The surface this binder covered on FlbY, a flagellar basal-body protein from Alphaproteobacteria, was a long stretch of helices, largely hydrophobic and edged with charged side chains. Nothing was assayed: the structures and every effect on binding were predicted by a model.

Target sequence: MTANTRADALIDAMRRLTDLFQLENDAIRKRNVPALNAIADKKPLLVRTYEDCVRSVKADTETLQLMDGDAKTRLKQASDDFITATLEHARLVRAATQVTQSTINTLVNAINKARADDGMYTRRGGMVMPAAYTRKAAPSMAYNKSF

Starting binder, a minibinder of 81 residues: SFAEKLEEILEIIIKLQKGEKDEEKLEKLSKLVEDLMEEYGENPALDEIAFWVAVARAGVKGYSDEQIKKIKEIIEEEDEE

Predicted complex (target, then binder):
């Protein structure tokens, strides 16, 4: 593989992965779950391809030295775009996944509601969750089952 | 039951919150949420969990600040020659 051919493969892999990160970032901002799931299916191949190209360039350090000036300019731009997209991605992921207590509380409330719908009949039996009609019963029960 | 499946989701989320970076657990959670929405219909709590899971899965194939710095150093160092 020539130096320019190896460089072109890296540039192409970076551009494809950058485009995918940009789509993913947009989907996160818009809370577009179907788009996020579709991207998740495609992402592993593009990541593996990109990382294989980086490994190939690291194994042959002359690749970057023997590139022509046009190839060097294209690589610089692809690298800048990739870095920008991946830094933004990391920021968005961190922000969107930090609210674990709110997520737990929402789910506990949903569990309580589901049990309350059944508990109209369970109350006559006094069996599973006597406080199913109150908002205070769920955390203890949910955590006990989880631990 | 719906309540039992929601409890299973909660158990997985708690394990993931404890710092278990586990792609398998995220995939299991994603499928469980999808199956529940298909079986029982849309639910605001499931919508919130579905978004959280989708973003968490996106993060598995993300790059850390350190990884990005290393990539930049390799590419820009060679470019400047």
């Amino acid at each position: 593989m020539t130096a320019n051919t190896r460089a072109d493969a890296l540039i192409d892999a970076m551009r494809r992965l950058t485009d995918l990160f940009q789509l993913e970032n947009d989907a996160i901002r818009k809370r577009n779950v179907p788009a996020l799931n579709a991207i998740a299916d495609k992402k592993p191949l593009l990541v593996r391809t990109y990382e294989d190209c980086v490994r190939s360039v690291k194994a042959d350090t002359e690749t970057l030295q023997l590139m022509d000036g046009d190839a060097k300019t294209r690589l610089k731009q692809a690298s800048d775009d990739f870095i920008t997209a991946t830094l933004e991605h990391a920021r968005l992921v961190r922000a969107a996944t930090q609210v674990t207590q709110s997520t737990i509380n929402t789910l506990v409330n949903a569990i309580n509601k589901a049990r309350a719908d059944d508990g109209m009949y369970t109350r006559r039996g006094g069996m599973v969750m006597p406080a199913a009609y109150t908002r205070k019963a769920a955390p203890s029960m949910a955590y006990n089952k989880s631990f | 039951s719906f309540a039992e499946k929601l409890e299973e989701i909660l158990e997985i989320i708690i394990k993931l919150q404890k710092g278990e970076k586990d792609e398998e657990k995220l995939e299991k959670l994603s499928k469980l949420v999808e199956d529940l929405m298909e079986e029982y219909g849309e639910n605001p709590a499931l919508d919130e969990i579905a978004f959280w899971v989708a973003v968490a899965r996106a993060g598995v194939k993300g790059y850390s600040d350190e990884q990005i710095k290393k990539i930049k150093e390799i590419i820009e160092e060679e470019d400047e020659e």

The binder's first helix lay against the target's Leu107 and Ile111, its third against Ile28, Leu36 and Ala96, and its fourth against Ile83 and Leu87. Each round changed the baseline, the best design up to that point. Throughout, the residue changed is the binder's and the partners it touches are the target's.

The first round put arginine in place of Glu76, which formed a salt bridge with Lys76 but sat near the like-charged Asp80. Judged against the baseline, the change conferred no predicted difference in binding. The arginine found no steady partner, so losing an attraction and a repulsion together may have evened out.

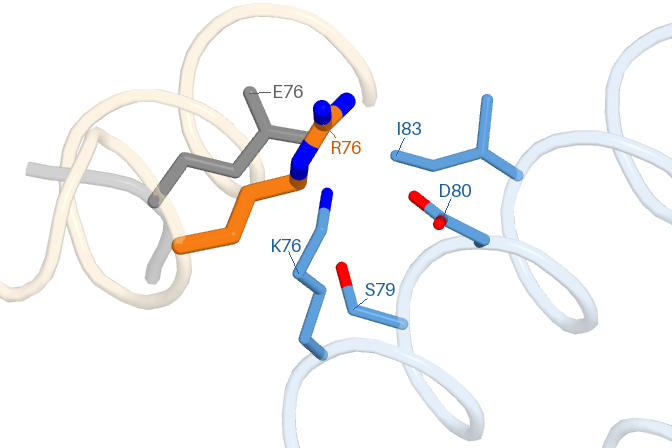
Arginine in place of Glu76 near the target's Lys76 and Asp80, with the old side chain gray, the new one orange and target residues blue. Only one of the repeated predictions is pictured each time, with dashes for its possible hydrogen bonds; a bond that most other predictions lack is treated as absent in the text.

Next came tyrosine in place of both Arg57, which grazed Asn37, Ala40 and Asp41, and Ile71, which grazed Tyr50 and Phe82. This variant's affinity was estimated to be close to the baseline's. In a shifted pose, Tyr57 rested on Ala40, while Tyr71 lay against Tyr50 and Val54 and hydrogen-bonded to Glu51. These contacts brought no net benefit.

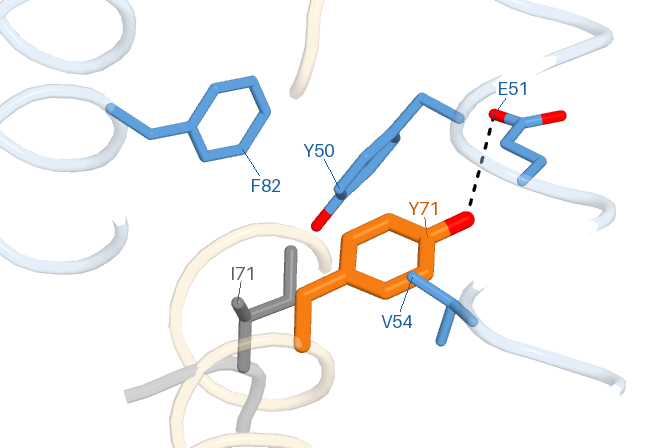
Tyrosine in place of Ile71, with the target's Tyr50, Glu51, Val54 and Phe82.

Round three tried aspartate in place of Phe51, whose ring nestled among Ile28, Arg31, Val33, Leu36 and Ala96. The predicted verdict was impairment. Aspartate only brushed Arg31 and Val33, and a short, charged side chain presumably left this greasy pocket unfilled.

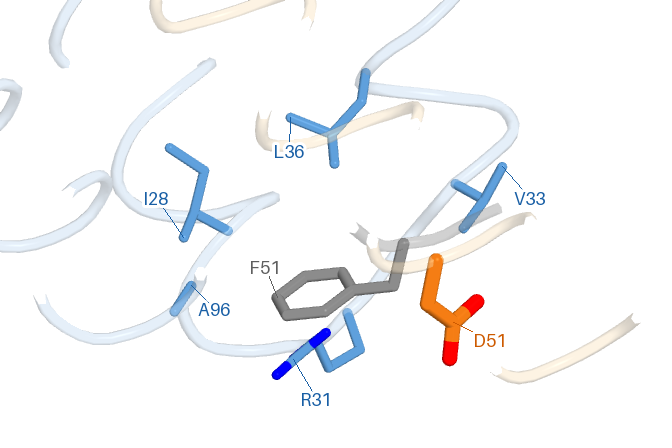
Aspartate in place of Phe51, with the target's Ile28, Arg31, Val33, Leu36 and Ala96.

Aspartate in place of Glu7, which touched Ile111 and paired with Arg115, was then combined with alanine in place of the lightly engaged Arg57. The pair appeared to impair modelled binding. Asp7 kept the salt bridge but lost Ile111, Ala57 had no steady contact, and the shifted binder lost some packing through its Leu6, Leu10 and Trp52. Either shortening could have been responsible.

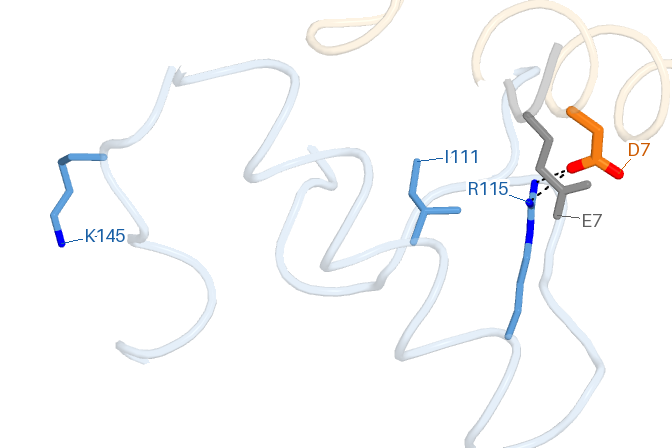
Aspartate in place of Glu7, with the target's Ile111 and Arg115.

Round five introduced valine in place of Ile13, which skimmed Leu107, and methionine in place of Glu81, which had no lasting partner. Compared with the baseline, these produced equivalent predicted binding. The pose moved and Val13 met Val99, while Met81 stayed free, suggesting that neither position bore much load.

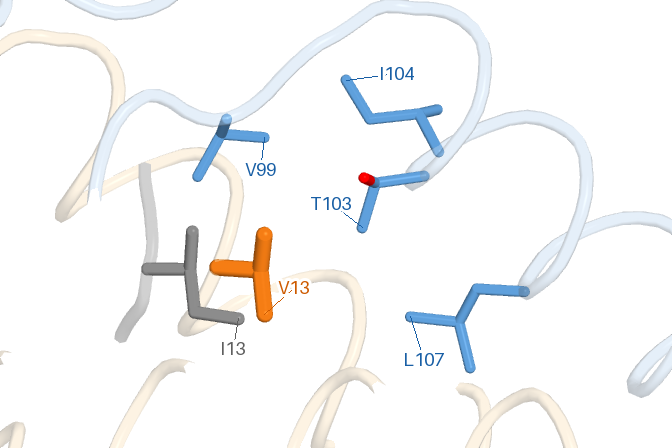
Valine in place of Ile13, with the target's Val99, Thr103, Ile104 and Leu107.

Lysine in place of the unengaged Glu48 came with valine in place of Ile49, which just reached Thr103. This form was predicted to grip the target as tightly as the baseline. Lys48 hydrogen-bonded to Ser102 and Thr106, and Val49 leaned on Leu107. Surface hydrogen bonds often earn little because they replace bonds to water.

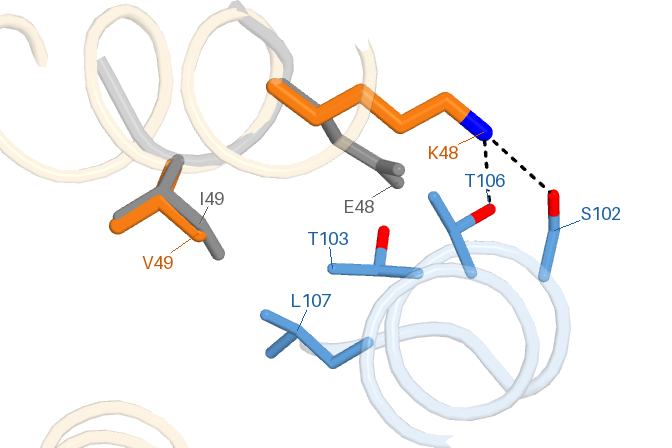
Lysine in place of Glu48 and valine in place of Ile49, with the target's Ser102, Thr103, Thr106 and Leu107.

Round seven placed serine in place of Leu6, which lay on Leu107, Ala110 and Ile111, and proline in place of Glu78, which lay on Leu64. Against the baseline, the two conferred no change in computed binding. The pose shifted, Ser6 kept only Ile111, and Pro78 had no steady partner. The lost contacts were apparently dispensable.

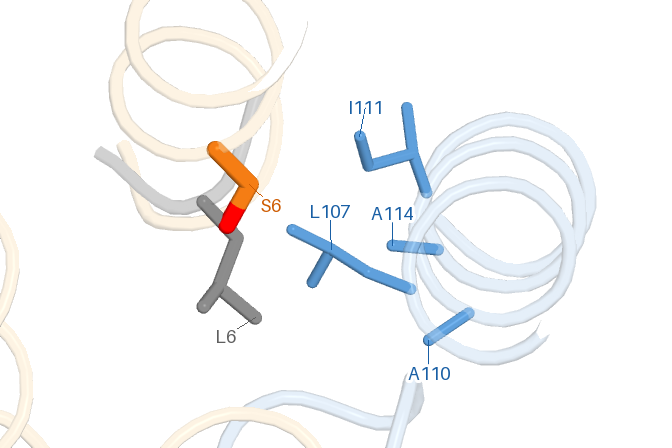
Serine in place of Leu6, with the target's Leu107, Ala110, Ile111 and Ala114.

Then came isoleucine in place of Ala3, which rested on Ala114. Affinity was estimated to be near the baseline's. The larger side chain also reached Arg115, but extra bulk at this end of the interface seemed to count for little.

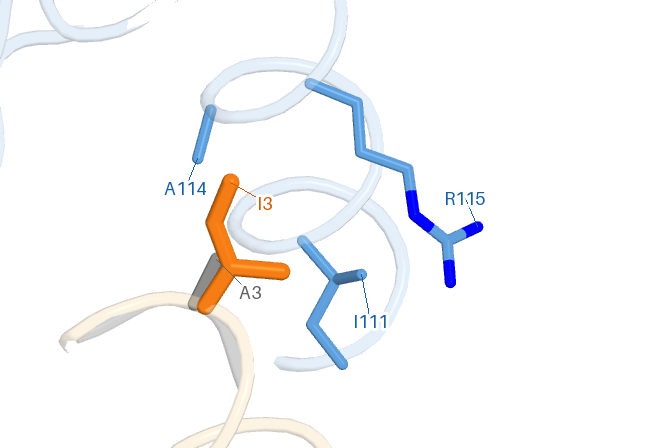
Isoleucine in place of Ala3, with the target's Ile111, Ala114 and Arg115.

Round nine combined aspartate in place of Leu6, on the patch around Leu107, with leucine in place of Ala54, which sat against Leu36. The model's verdict was severe impairment. The binder took a different pose, with Asp6 disengaged and Leu54 on Val33 and Leu36. A charge facing hydrophobic surface, crowding at position 54, or both could have dislodged it.

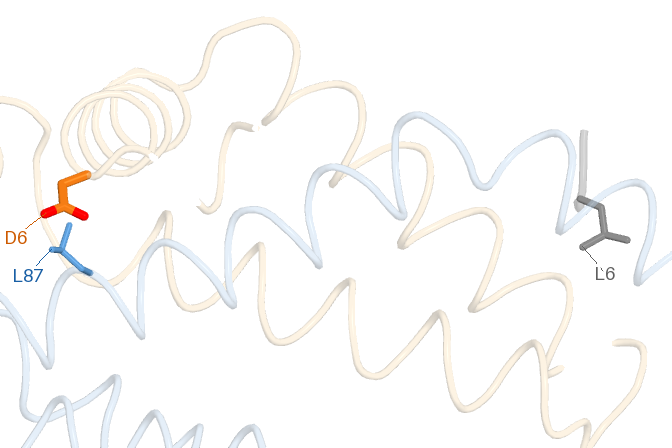
Aspartate in place of Leu6, with the old binder laid onto the new pose and the target's Leu87 drawn.

Round ten tested methionine in place of Phe51, in the pocket between Ile28 and Ala96. It appeared to have no effect on predicted binding. Methionine kept Ile28, Arg31, Val33 and Leu36, giving up only Ala96. Set beside the aspartate result, this suggested that the pocket needed hydrophobic bulk, aromatic or not.

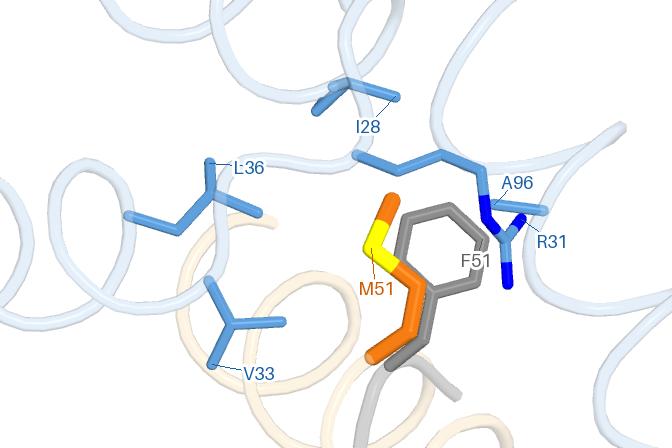
Methionine in place of Phe51, with the target's Ile28, Arg31, Val33, Leu36 and Ala96.

Histidine in place of Arg57 followed, at the fringe of Asn37, Ala40 and Asp41. Compared with the baseline, it produced looser modelled binding. Histidine made no steady contact and the pose shifted. Arginine therefore mattered more than its light touch implied, perhaps through its reach and its charge near Asp41. Tyrosine, tolerated earlier alongside another change, had at least reached Ala40.

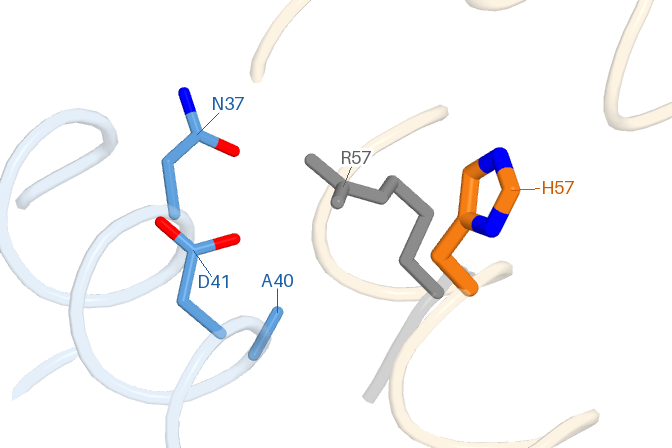
Histidine in place of Arg57, with the target's Asn37, Ala40 and Asp41.

Round twelve took serine in place of Leu6 alone, again at Leu107, Ala110 and Ile111. This form was expected to grip about as tightly as the baseline. Ser6 retained Ile111, and the binder resettled with its Leu10 on Val108 and its Ile13 on Ile104. The helix's neighbouring residues may have compensated.

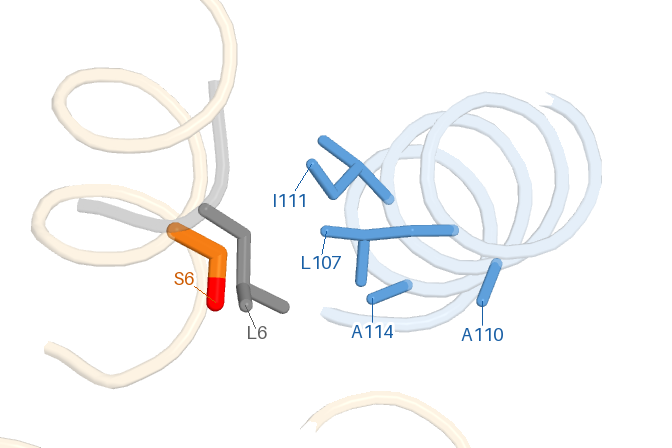
Serine alone in place of Leu6, with the target's Leu107, Ala110, Ile111 and Ala114.

Threonine in place of Ile49, at the edge of Thr103, was paired with phenylalanine in place of Ala54, against Leu36. Judged against the baseline, they conferred greatly diminished predicted binding. Thr49 grazed Leu107 and Phe54 pressed on Leu36 and Asn37, while the shifted binder lost its Ala58 backbone hydrogen bond to Lys43. Both enlargements of position 54 had now accompanied large losses, which hinted at crowding, though neither was tested alone.

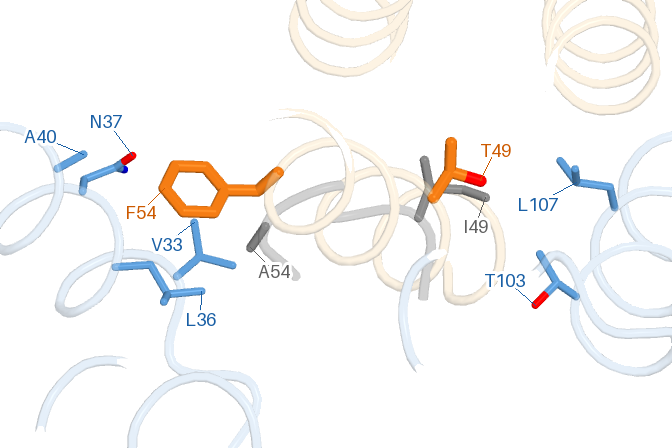
Phenylalanine in place of Ala54 and threonine in place of Ile49, with the target's Leu36, Asn37, Thr103 and Leu107.

Round fourteen used isoleucine in place of Leu10, which touched Leu107 and Ile111, and lysine in place of Ile71, loosely beside Tyr50 and Phe82. The estimated affinity stayed close to the baseline's. In an adjusted pose, Ile10 added Val108 and Tyr133, and Lys71 lay on Tyr50 and paired with Glu51. The contacts did not explain why no gain followed.

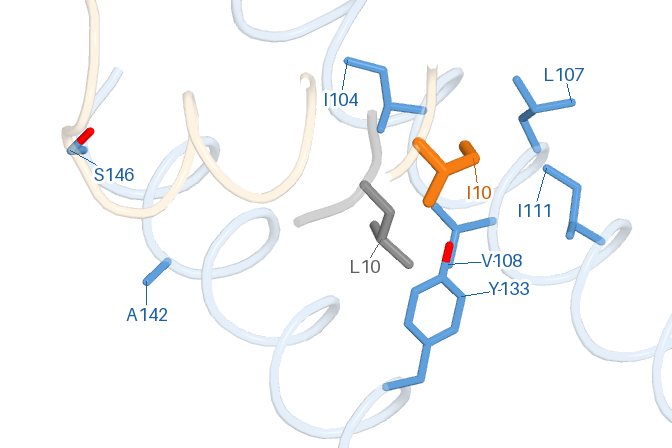
Isoleucine in place of Leu10, with the target's Leu107, Val108, Ile111 and Tyr133.

Next, histidine in place of Glu7, the partner of Ile111 and Arg115, joined glutamate in place of Arg57, near Asp41. The computed verdict was a large impairment. His7 moved to Val108 without the salt bridge, Glu57 found no partner, and the binder's Leu10 slipped off Leu107 and Ile111. Losing the pairing with Arg115 and placing an acid near Asp41 could each have contributed.

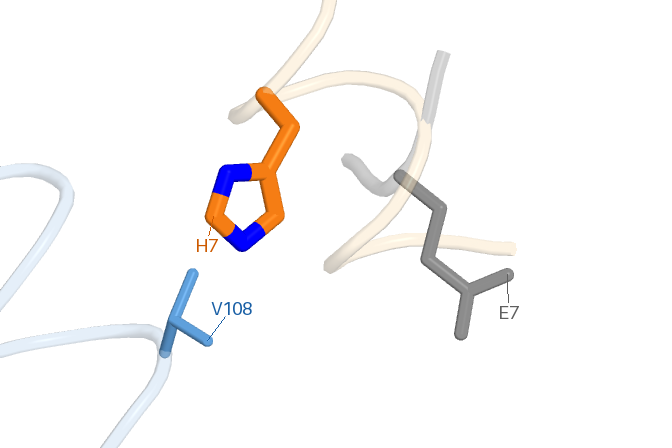
Histidine in place of Glu7, with the old binder laid onto the new pose and the target's Val108 drawn.

Round sixteen tried phenylalanine in place of Leu6, on Leu107, Ala110 and Ile111. It appeared to improve predicted binding and became the baseline. The ring itself only brushed Leu107, but the pose shifted: the binder's Glu11 paired with Arg115, its Ile14 met Val108 and its Gln17 hydrogen-bonded to Asn105. Although some packing was lost elsewhere, the gain plausibly came from reseating the first helix.

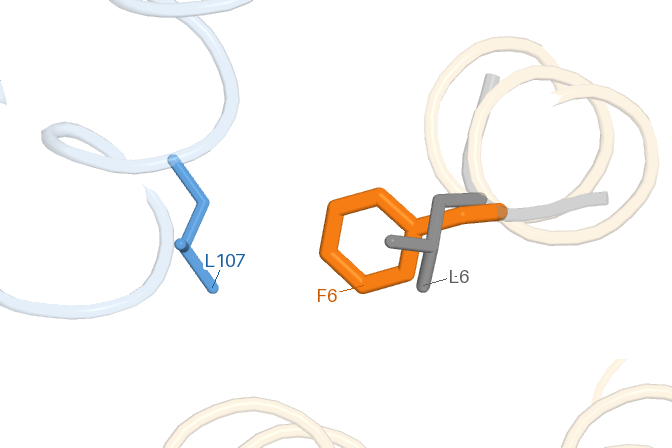
Phenylalanine in place of Leu6, with the old binder laid onto the new pose and the target's Leu107 drawn.

On that background came aspartate in place of both Ser64, which had no steady partner, and Glu78, which touched Leu64. These produced modelled binding equivalent to the baseline's. Asp64 stayed free and Asp78 kept Leu64, so little had altered at either site.

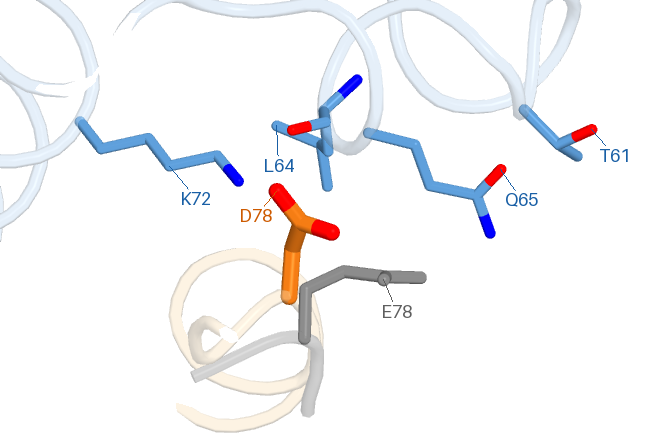
Aspartate in place of Glu78, with the target's Thr61, Leu64, Gln65 and Lys72.

Round eighteen brought lysine in place of Tyr63, a loop residue lying on Phe21, Tyr50 and Phe82, and arginine in place of Lys72, on Ile83. This form was predicted to grip more tightly and became the baseline. Arg72 kept Ile83, while Lys63 made no steady contact. The pose shifted, bringing the binder's Lys61 onto Ala40 and its Ser64 into a hydrogen bond with His89. Removing the ring may have let the fourth helix settle, but neither change was isolated.

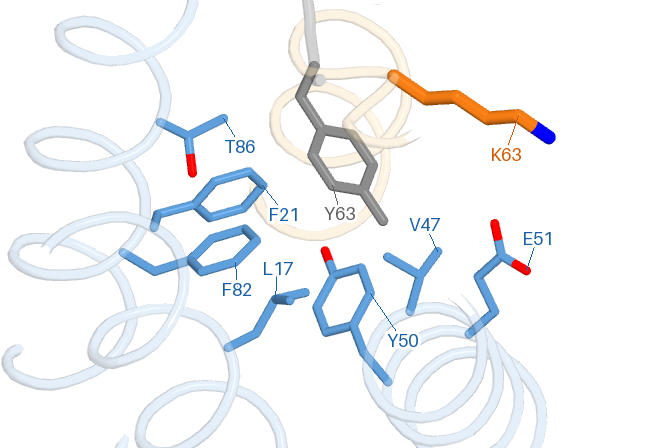
Lysine in place of Tyr63, with the target's Phe21, Tyr50, Glu51 and Phe82.

Valine in place of Glu11, the partner of Arg115, was then tried with glutamine in place of Lys61, on Ala40. Judged against the baseline, they conferred no predicted change. Val11 scarcely reached Arg115, and the binder's Arg57 lost its bonds to Asn37 and Asp41. Gln61 hydrogen-bonded to the Ala40 backbone and touched Lys43 and Pro44, perhaps offsetting those losses.

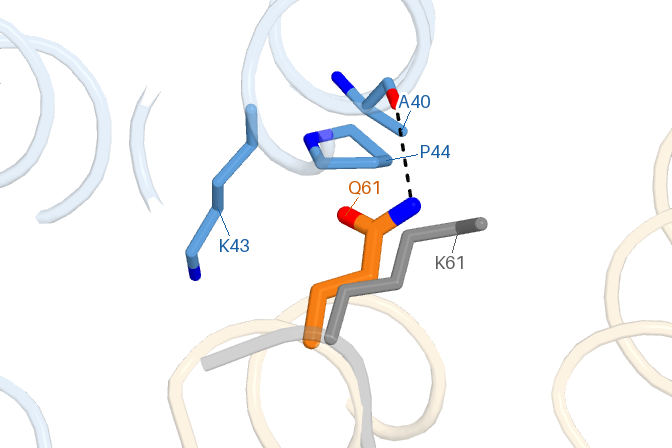
Glutamine in place of Lys61, with the target's Ala40, Lys43 and Pro44.

The best design was thus that of round eighteen, carrying phenylalanine in place of Leu6, lysine in place of Tyr63 and arginine in place of Lys72. It was predicted to bind far better than the start, with a confidently modelled interface in which its Phe6 now lay on the target's Met129 and Tyr133.

Final sequence: SFAEKFEEILEIIIKLQKGEKDEEKLEKLSKLVEDLMEEYGENPALDEIAFWVAVARAGVKGKSDEQIKKIREIIEEEDEE

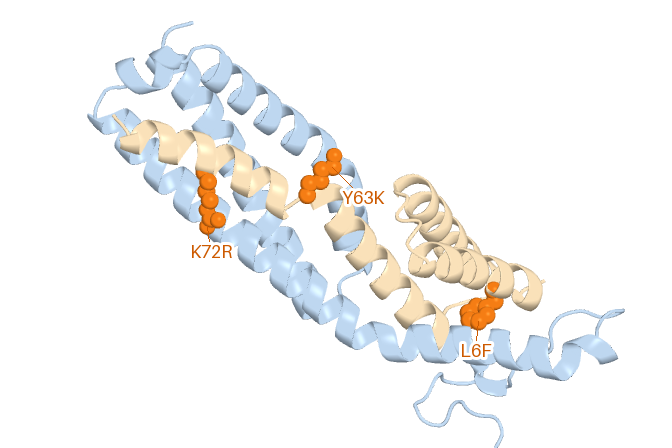
The whole final complex, with the target pale blue, the binder pale orange and side chains that differ from the start as orange spheres.

For this target, the predictions favored a large hydrophobic side chain, phenylalanine or methionine, at binder position 51, filling the target pocket around Ile28, Val33 and Leu36. They favored phenylalanine at position 6, arginine at 57 facing the target's Asn37 and Asp41, and lysine at 63 together with arginine at 72. The best model also relied on hydrophobic binder residues 10, 13 and 14 along the target's Ile104 to Ile111, and 68, 71 and 75 along its Leu75 to Leu87, with binder glutamates at 7 and 11 meeting the target's Arg115.

The predictions argued against aspartate at binder position 51 and histidine at 57. On the weaker evidence of paired changes, they also disfavored anything bulky at 54, aspartate at 6, alanine or glutamate at 57, and replacing Glu7. Added local contacts repeatedly left predicted binding unchanged, whereas both gains came with a shift in how the binder sat on the target.